Target: TIGR04076 family protein from *Vallitalea pronyensis*; the sequence may be one domain of it: MSKCRITVIKRMLNEDLANAYCKRPEICSVFTDNQTFMVDSPQKPLGFCDGAWDCISHYVFAFLHGGGDFYTGWMKDENTMIACCNDGVRPVVFKLERVD
Starting design, an antibody Fv with heavy chain (HC) and light chain (LC), each numbered sequentially: VH: EVQLQQSGPELVQPGASVKISCKTSGYLPPNSVMHWVKQSHGKSLEWIGGISLDDGQTSYKQSFKDKATLTVDKSSSTAYMELNSLTSEDSAVYYCATNNFKYWGQGTLVTVSA VL: DILLTQSPAILSVSPGERVSFSCRASQSIEVQLHWFQQRINGSPRLLIEYATKLASGIPSRFSGSGSGTDFTLTINSVESEDIADYYCQQLYEMPYTFGSGTKLEIK

Here is the predicted structure of the unmutated complex.
């Protein structure tokens, strides 16, 4: 079974939405830039946000089982996927990589 | 600012158990992990494991799986590490650390005397 | 487990000198390396995160460089308060591991 490496590559703030709807327009504090999780099972890794996991776990599951190329021809590297957490105001963007 | 206050030094006999506490003050983000680290005298640091302060999920270094038990009491903002079946090799300073090792406790000296 | 090899074990320098600490990983850890200072009887203190980022409150004379397997911590002009042990740590994968440390001495 392969491994999947999850890397926090970008923490965003949709400033217009944050200013319009939120009390404190701040980026996510749950993750830090460059933070990495090496996953070798379908279980959520220690310290990973539940909402973010709900958004990406299906990609992780597929990578663990040798899958990839999820949107045929979209990604330059079929062993890489870019995905984000469930937060529309301050999304966290992850790079997901199949590692053998 | 986050501060971590550990329980005081322990002098124990071989075969006994000890439970070390680490109390947090200040704000920690959701899903924060409390890590525990061992430092034997004159030696480097060794990661024991970590526990999610929110849901108690744990991860352990394999060599410590039968030695250490990590727990958390959310109501008191206190994490615990219990070390069982102590031997002289367990004599060390033990640290708690959180926020990806940004904040550290002051250390707890455990001395296992023959 | 990922092995971190620090060299040398001891550095002895005069005040004001530039000093560099080496940390070498047994496999690529990208930039997932932290540097710590530990003074006698003190707790580890985070100096550099993710190979190159100066931690909050750390003097600018400290800097980090490297990626992959070879990493360097540098103090541009050593001060007497810098007498300590220095450790690298990888956060690439569990179990997290630390180097054996380099002791900085002032002549």
């Amino acid at each position: 079974m392969s491994k999947c490496r999850i890397t926090v590559i970008k923490r965003m703030l949709n400033e217009d939405l944050a200013n319009a709807y939120c009390k404190r327009p701040e980026i996510c504090s749950v993750f830090t830039d460059n933070q990495t999780f090496m996953v070798d099972s379908p279980q959520k890794p220690l310290g990973f946000c539940d909402g973010a996991w709900d958004c990406i776990s299906h990609y992780v599951f597929a990578f663990l089982h040798g899958g990839g190329d999820f949107y045929t021809g979209w990604m330059k590297d079929e062993n890489t996927m870019i995905a984000c957490c469930n937060d529309g105001v301050r999304p966290v963007v992850f790079k997901l990589e199949r590692v053998d | 600012e986050v501060q971590l206050q550990q329980s005081g030094p322990e002098l124990v006999q071989p075969g006994a158990s000890v439970k070390i506490s680490c109390k947090t003050s200040g704000y920690l983000p959701p899903n924060s992990v409390m890590h525990w680290v061992k430092q034997s005298h004159g030696k480097s640091l060794e990661w024991i494991g970590g526990i999610s302060l929110d849901d108690g999920q744990t991860s352990y270094k394999q060599s410590f799986k039968d030695k250490a038990t990590l727990t958390v009491d959310k109501s008191s903002s206190t994490a615990y590490m219990e070390l069982n079946s102590l031997t002289s090799e367990d004599s060390a300073v033990y640290y708690c650390a959180t926020n990806n090792f940004k904040y550290w406790g002051q250390g707890t000296l455990v001395t296992v005397s023959a | 487990d990922i092995l971190l090899t620090q060299s040398p074990a001891i550095l002895s320098v005069s005040p004001g000198e530039r000093v560099s600490f080496s940390c070498r990983a047994s496999q690529s850890i990208e930039v997932q390396l932290h540097w710590f200072q530990q003074r006698i009887n003190g707790s580890p203190r985070l100096l550099i995160e993710y190979a190159t980022k100066l931690a909050s409150g750390i003097p600018s004379r400290f800097s980090g460089s490297g990626s992959g397997t070879d990493f360097t911590l540098t103090i541009n002009s050593v001060e007497s308060e810098d007498i300590a042990d220095y450790y690298c740590q990888q956060l690439y994968e569990m179990p997290y591991t630390f180097g054996s440390g380099t002791k900085l001495e002032i002549k």

Every structure and every binding outcome below is computed, not measured.

## Step 1: HC G50Y/S59I

For HC G50Y/S59I, the predicted change in affinity is down, by a large margin. Both residues sit in CDR-H2, where the original glycine and serine each make only slight contact with target L46. With tyrosine and isoleucine in place, the antibody is no longer placed confidently on the target, so no new contacts can be read. Both replacements are much larger than the originals, and the likely problem is a lack of room beside L46. The two substitutions are not separated here, and the starting design remains the best design so far.

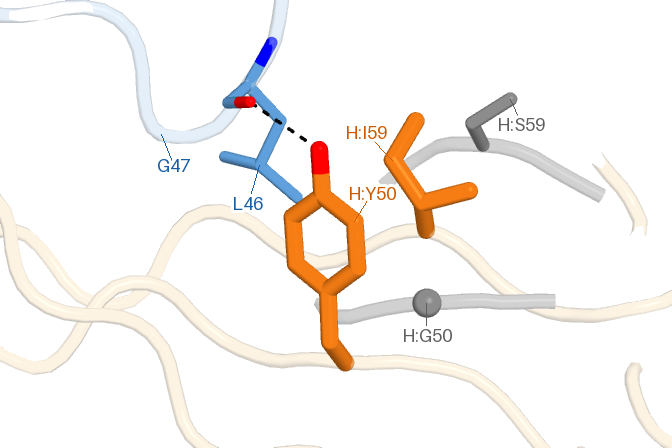
HC G50Y and S59I near target L46 and G47, with the old side chains in gray, the new ones in orange and the target's residues in blue. Dashes in these pictures mark polar contacts in a single prediction; the text goes by what most predictions agree on, which may be fewer bonds.

## Step 2: HC N31D with LC Y50I

HC N31D with LC Y50I is likely a large setback. In CDR-H1, HC N31 rests against target G47; as aspartate it only skims G47, F48, C49 and D50. In CDR-L2, LC Y50 hydrogen-bonds to target T32 and lies against N34 and Q35, while isoleucine makes only light contact with D33 and N34. HC D54 also comes close to target D50, a pairing of like charges, and LC E93 loses its contact with M38. Isoleucine has neither the hydroxyl nor the ring of tyrosine, which probably accounts for part of the loss. Neither substitution is kept.

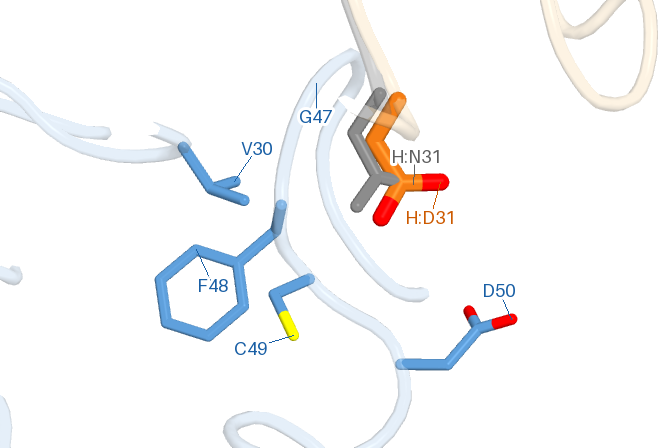
HC N31D near target V30, G47, F48, C49 and D50.

## Step 3: LC Y50N/M94V

Computed scoring of LC Y50N/M94V against the target places it below the best design so far. Asparagine at position 50 gives up the tyrosine's hydrogen bond to T32 and its contact with N34 and Q35, keeping only a light touch on D33. In CDR-L3, M94 lies against target L46, and valine there has no steady contact. Some contacts appear elsewhere: HC Q57 hydrogen-bonds to K44, HC S59 meets L46 and LC Y92 meets T36. They do not make up the difference. Both new side chains are smaller and probably reach less of the target. The starting design still leads.

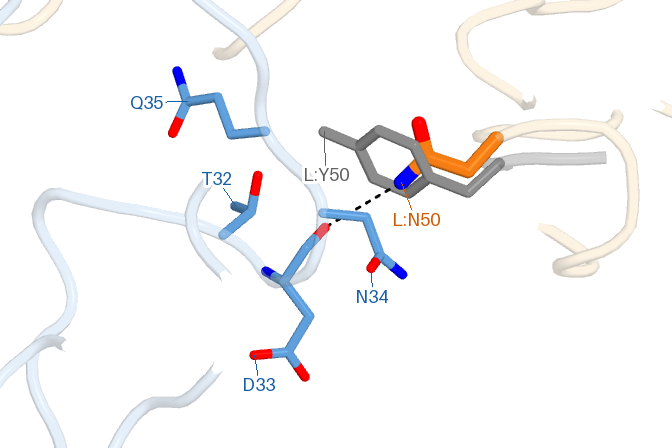
LC Y50N near target T32, D33, N34 and Q35.

## Step 4: HC N31D

Applied to the best design so far, HC N31D alone is predicted to disfavor binding. The aspartate leaves G47 and settles against target V30 and C49, but neighboring HC P30 loses its own contact with V30. HC D54 again sits close to target D50. Asparagine and aspartate are nearly the same size, so the added negative charge, on a side of the target that carries D50, is the likely cause. The predicted loss is smaller than in step 2, which suggests that LC Y50I also did harm there. N31 stays.

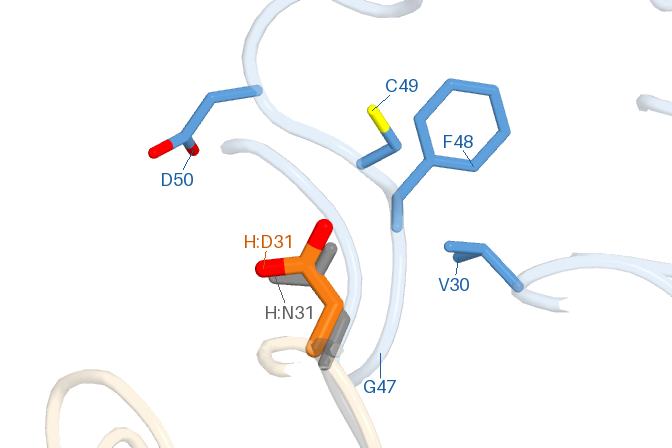
HC N31D, as a single substitution, near target V30, G47, F48, C49 and D50.

## Step 5: HC N31G with LC E30K

So, HC N31G with LC E30K versus the best design so far: the variant is predicted to bind more weakly. Glycine at HC 31 has no side chain to rest against G47 and only grazes it. In CDR-L1, LC E30 forms a salt bridge with target R5, though it also sits near the like-charged E97. Lysine still lies against R5, but now positive faces positive, a plausible reason for the loss. HC Q57 gains a hydrogen bond to K44 and HC S59 a contact with L46, without rescuing the variant. The pair is dropped, its two parts untested separately.

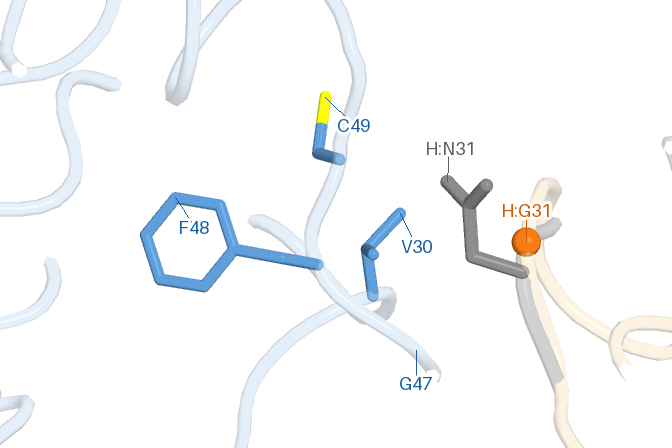
HC N31G near target V30, G47, F48 and C49.

## Step 6: HC Q57I

With the substitution HC Q57I, binding is predicted to be weakened relative to the best design so far. Q57, in CDR-H2, uses its side chain to hydrogen-bond to the backbone of target K44 while also lying against L46. Isoleucine keeps only a faint contact with L46. It is nonpolar and cannot make that hydrogen bond, which is the likely reason for the drop. This is a single substitution, so the predicted loss belongs to this position. Q57 is retained.

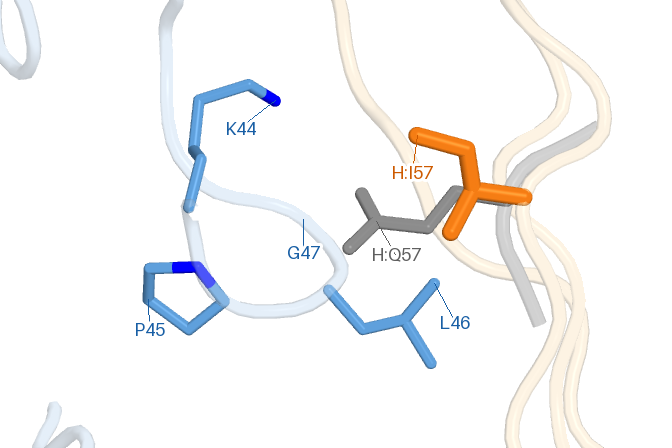
HC Q57I near target K44, P45, L46 and G47.

## Step 7: HC S52N with LC Y92I

For HC S52N with LC Y92I, the predicted affinity change is down. HC S52, in CDR-H2, makes slight contact with target L46, and asparagine adds only a similar touch on G47. The larger change is in CDR-L3: Y92 hydrogen-bonds to R5 and lies against R5 and M38, whereas isoleucine keeps only the contact with R5. LC Y50 also loses its hydrogen bond to T32. Losing the tyrosine's hydroxyl and ring probably matters more than the change at HC 52, though the pair is not separated. The best design so far is unchanged.

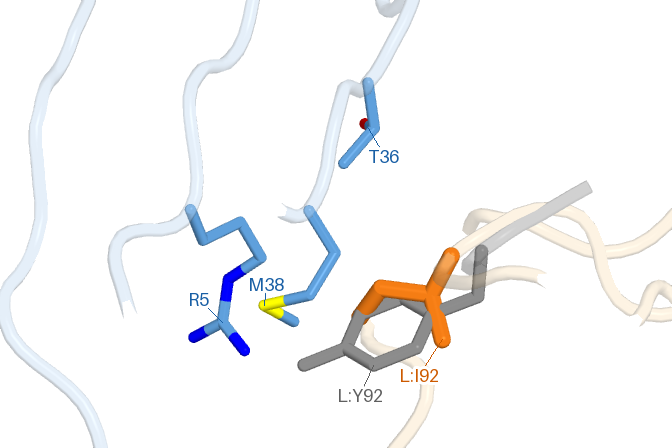
LC Y92I near target R5, T36 and M38.

## Step 8: HC P29H with LC Q32L

HC P29H with LC Q32L is likely a setback, and a large one. HC P29, in CDR-H1, rests against target S29. LC Q32, in CDR-L1, hydrogen-bonds through its side chain to the backbone of N34 and also to T36, which it lies against. The variant is not placed confidently, so its contacts cannot be compared. Leucine cannot replace either hydrogen bond, a likely contributor, but the share due to histidine is unknown. Both original residues remain.

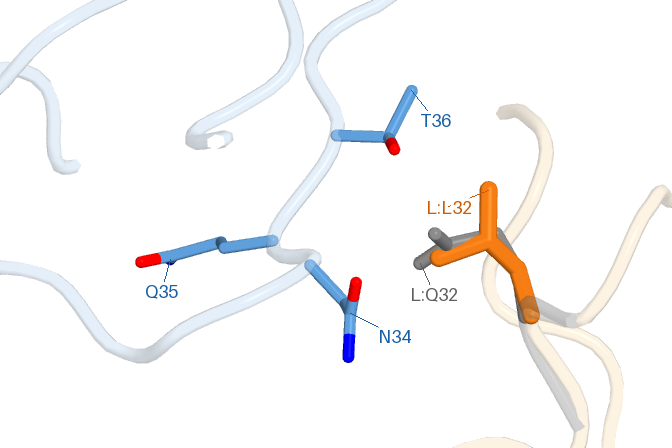
LC Q32L near target N34, Q35 and T36, with the variant laid onto the earlier design's pose.

## Step 9: HC P29Q/P30V

Computed scoring of HC P29Q/P30V places it below the best design so far. Glutamine at 29 stays against target S29 and adds a side-chain hydrogen bond to that residue's backbone. At 30, the proline's contact with target V30 shrinks to a light touch once valine replaces it. The new hydrogen bond evidently does not compensate in the prediction, and the contacts alone do not say which substitution costs more. Both prolines stay.

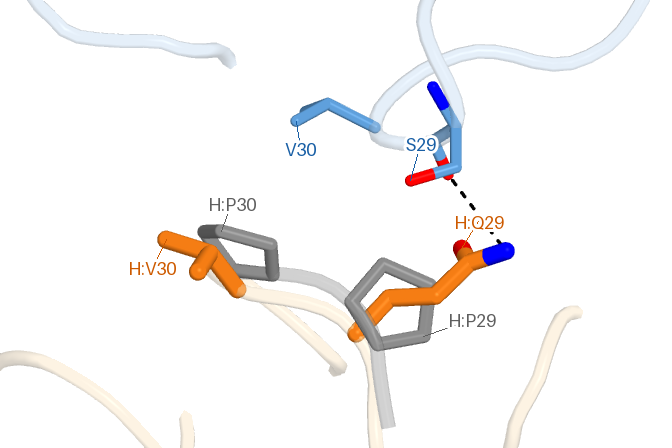
HC P29Q and P30V near target S29 and V30.

## Step 10: HC V33L/G50L

Applied to the best design so far, HC V33L/G50L is predicted to disfavor binding strongly. V33, in CDR-H1, lies against target L46, and G50 sits lightly beside the same residue. Confidence in the placement is lost with two leucines, leaving no contacts to interpret. Both substitutions add bulk around L46, so crowding is a reasonable inference, as in step 1. Neither is carried forward.

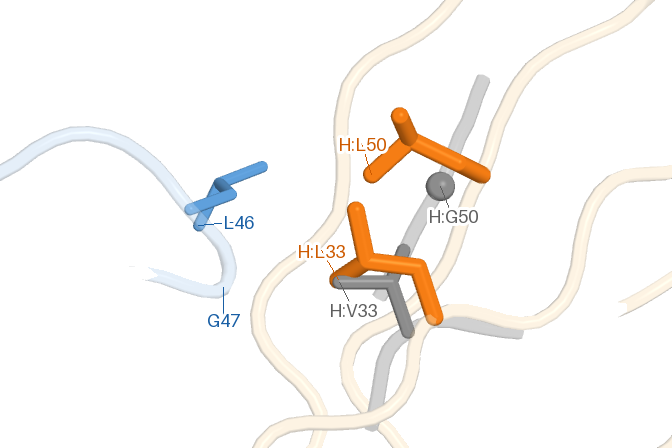
HC V33L and G50L near target L46 and G47.

## Step 11: LC E30Q/Y92S

So, LC E30Q/Y92S versus the best design so far: the variant is predicted to bind more tightly. The contacts do not readily explain this. Glutamine at 30 gives up the salt bridge with target R5 but still lies against it, and serine at 92 trades the tyrosine's contacts with R5 and M38 for a light touch on T36 and M38. One possible benefit is that E30's negative charge no longer sits near E97. Which substitution helps is not isolated. Both are carried forward.

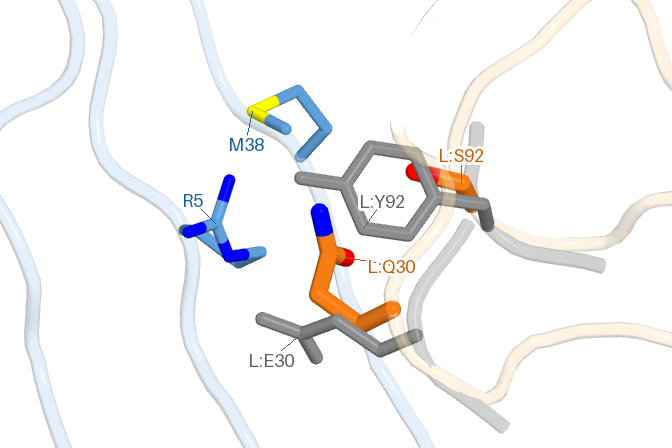
LC E30Q and Y92S near target R5 and M38.

## Step 12: HC P29S

With HC P29S, binding is predicted to be weakened relative to the best design so far. Serine only grazes target S29 and V30, and the neighbors suffer too: HC P30 loses its contact with V30, and HC N31 its contact with G47. Serine is smaller and more polar than proline, and the added polarity may suit this spot poorly. P29 is kept.

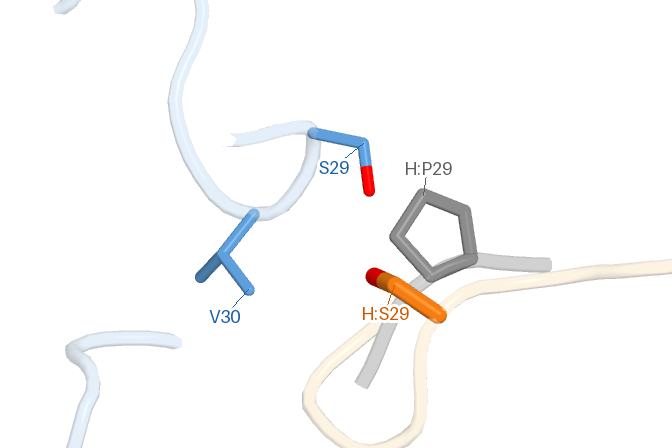
HC P29S near target S29 and V30.

## Step 13: LC Q32N

For LC Q32N, the predicted affinity change is up. Asparagine keeps the hydrogen bond to target T36 but loses the one to the backbone of N34. Neighboring LC V31 now lies against N34 instead. Asparagine is polar like glutamine but shorter, which may let the loop sit closer while preserving the bond to T36. N32 joins Q30 and S92 in the best design so far.

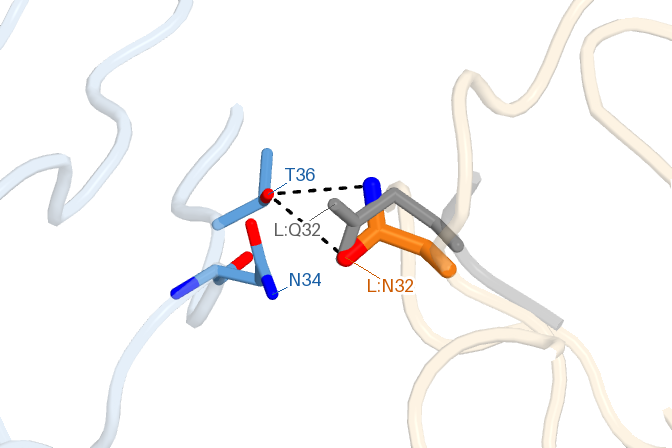
LC Q32N near target N34 and T36.

## Step 14: HC P29A

HC P29A is likely a wash. Alanine stays against target S29, much as proline does, although HC N31 loses its contact with V30. Both side chains are nonpolar, which may be why alanine is tolerated here when serine is not. With no predicted gain, P29 remains.

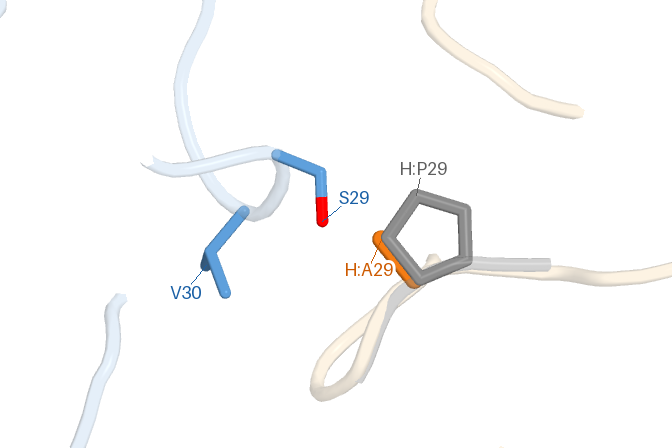
HC P29A near target S29 and V30.

## Step 15: HC N31L with LC N32R

Computed scoring of HC N31L with LC N32R places it far below the best design so far. Before the change, HC N31 rests against target V30 and LC N32 hydrogen-bonds to T36. Afterward the antibody has no reliable placement, so neither new side chain can be assigned a contact. Arginine is much longer than asparagine and carries a charge, making it a likely source of trouble, but the two effects are not separated. Both asparagines stay.

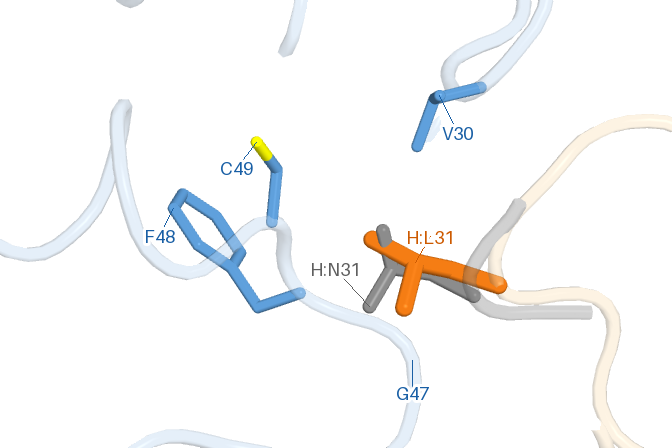
HC N31L near target V30, G47, F48 and C49.

## Step 16: HC N100L with LC S92Y

Applied to the best design so far, HC N100L with LC S92Y is predicted to favor binding. In CDR-H3, N100 only skims target T32 and Q35, while leucine lies firmly against both. At LC 92, serine's light touch gives way to tyrosine, which hydrogen-bonds to R5 and lies against R5, T36 and M38. Next to it, LC E93 gains a salt bridge with K3. Larger side chains that fill more of the interface are the likely reason, with credit shared between the two. Both are carried forward, restoring the starting residue at LC 92.

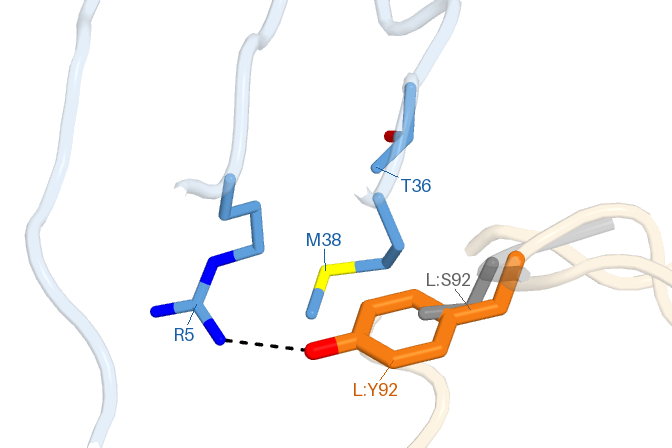
LC S92Y near target R5, T36 and M38.

## Step 17: HC G50L with LC L91Y

So, HC G50L with LC L91Y versus the best design so far: the variant is predicted to bind far more weakly. Leucine at HC 50 does gain contact with target L46, and LC Y91 touches T36 only lightly, as L91 did. But the whole pose shifts, and HC P29, P30 and N31 lose their contacts with S29 and V30. Added bulk at HC 50 may push the antibody out of position. Neither substitution is kept.

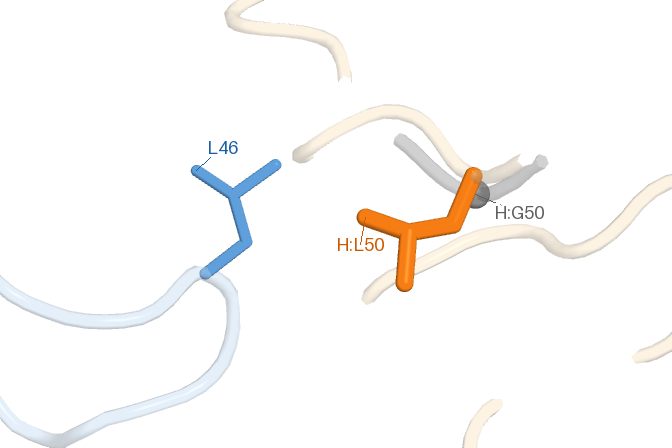
HC G50L near target L46.

## Overall best design

The design from step 16 is the best overall, and is predicted to bind far better than the start. It differs by HC N100L and LC E30Q/Q32N.

Final design: VH: EVQLQQSGPELVQPGASVKISCKTSGYLPPNSVMHWVKQSHGKSLEWIGGISLDDGQTSYKQSFKDKATLTVDKSSSTAYMELNSLTSEDSAVYYCATNLFKYWGQGTLVTVSA VL: DILLTQSPAILSVSPGERVSFSCRASQSIQVNLHWFQQRINGSPRLLIEYATKLASGIPSRFSGSGSGTDFTLTINSVESEDIADYYCQQLYEMPYTFGSGTKLEIK

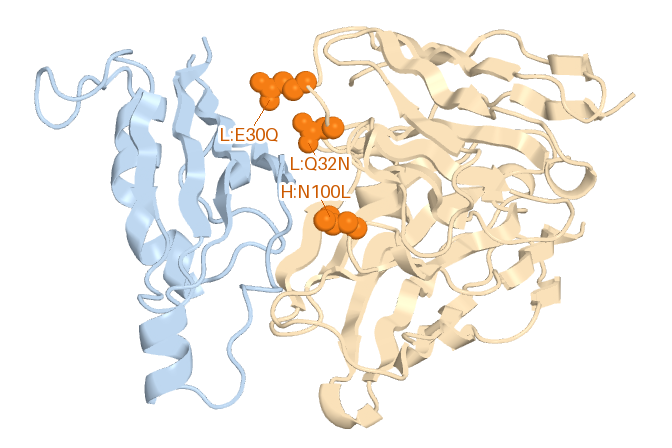
The whole final complex, with the target in pale blue, the binder in pale orange and the side chains that differ from the start as orange spheres.

## What this target wants from a binder

The predictions favor a heavy chain that meets target S29 and V30 with compact CDR-H1 residues. At HC 29 a small nonpolar side chain works: proline and alanine are level, serine alone is worse, and glutamine and histidine fare worse in pairs. Asparagine is the best residue tried at HC 31; aspartate alone weakens binding, so extra negative charge near D50 is best avoided.

Around L46, the predictions favor V33, Q57 and LC M94. Q57 should keep a side chain able to hydrogen-bond to the backbone of K44. HC 50 is best left as glycine: tyrosine and leucine there always accompany large losses, though always alongside another substitution. Leucine at HC 100 suits T32 and Q35, with its own share of the gain unproven.

On the light chain, tyrosine at 50 covers T32, N34 and Q35, and both replacements tried coincide with losses. A short polar asparagine at 32 suits T36. Near R5, an uncharged glutamine at 30 appears in the best design, while lysine there sets like charges together. Tyrosine at 92 offers both a hydrogen bond to R5 and broad contact, yet serine was also part of a gain, so its value is likely rather than settled. Beside it, E93 can pair with K3.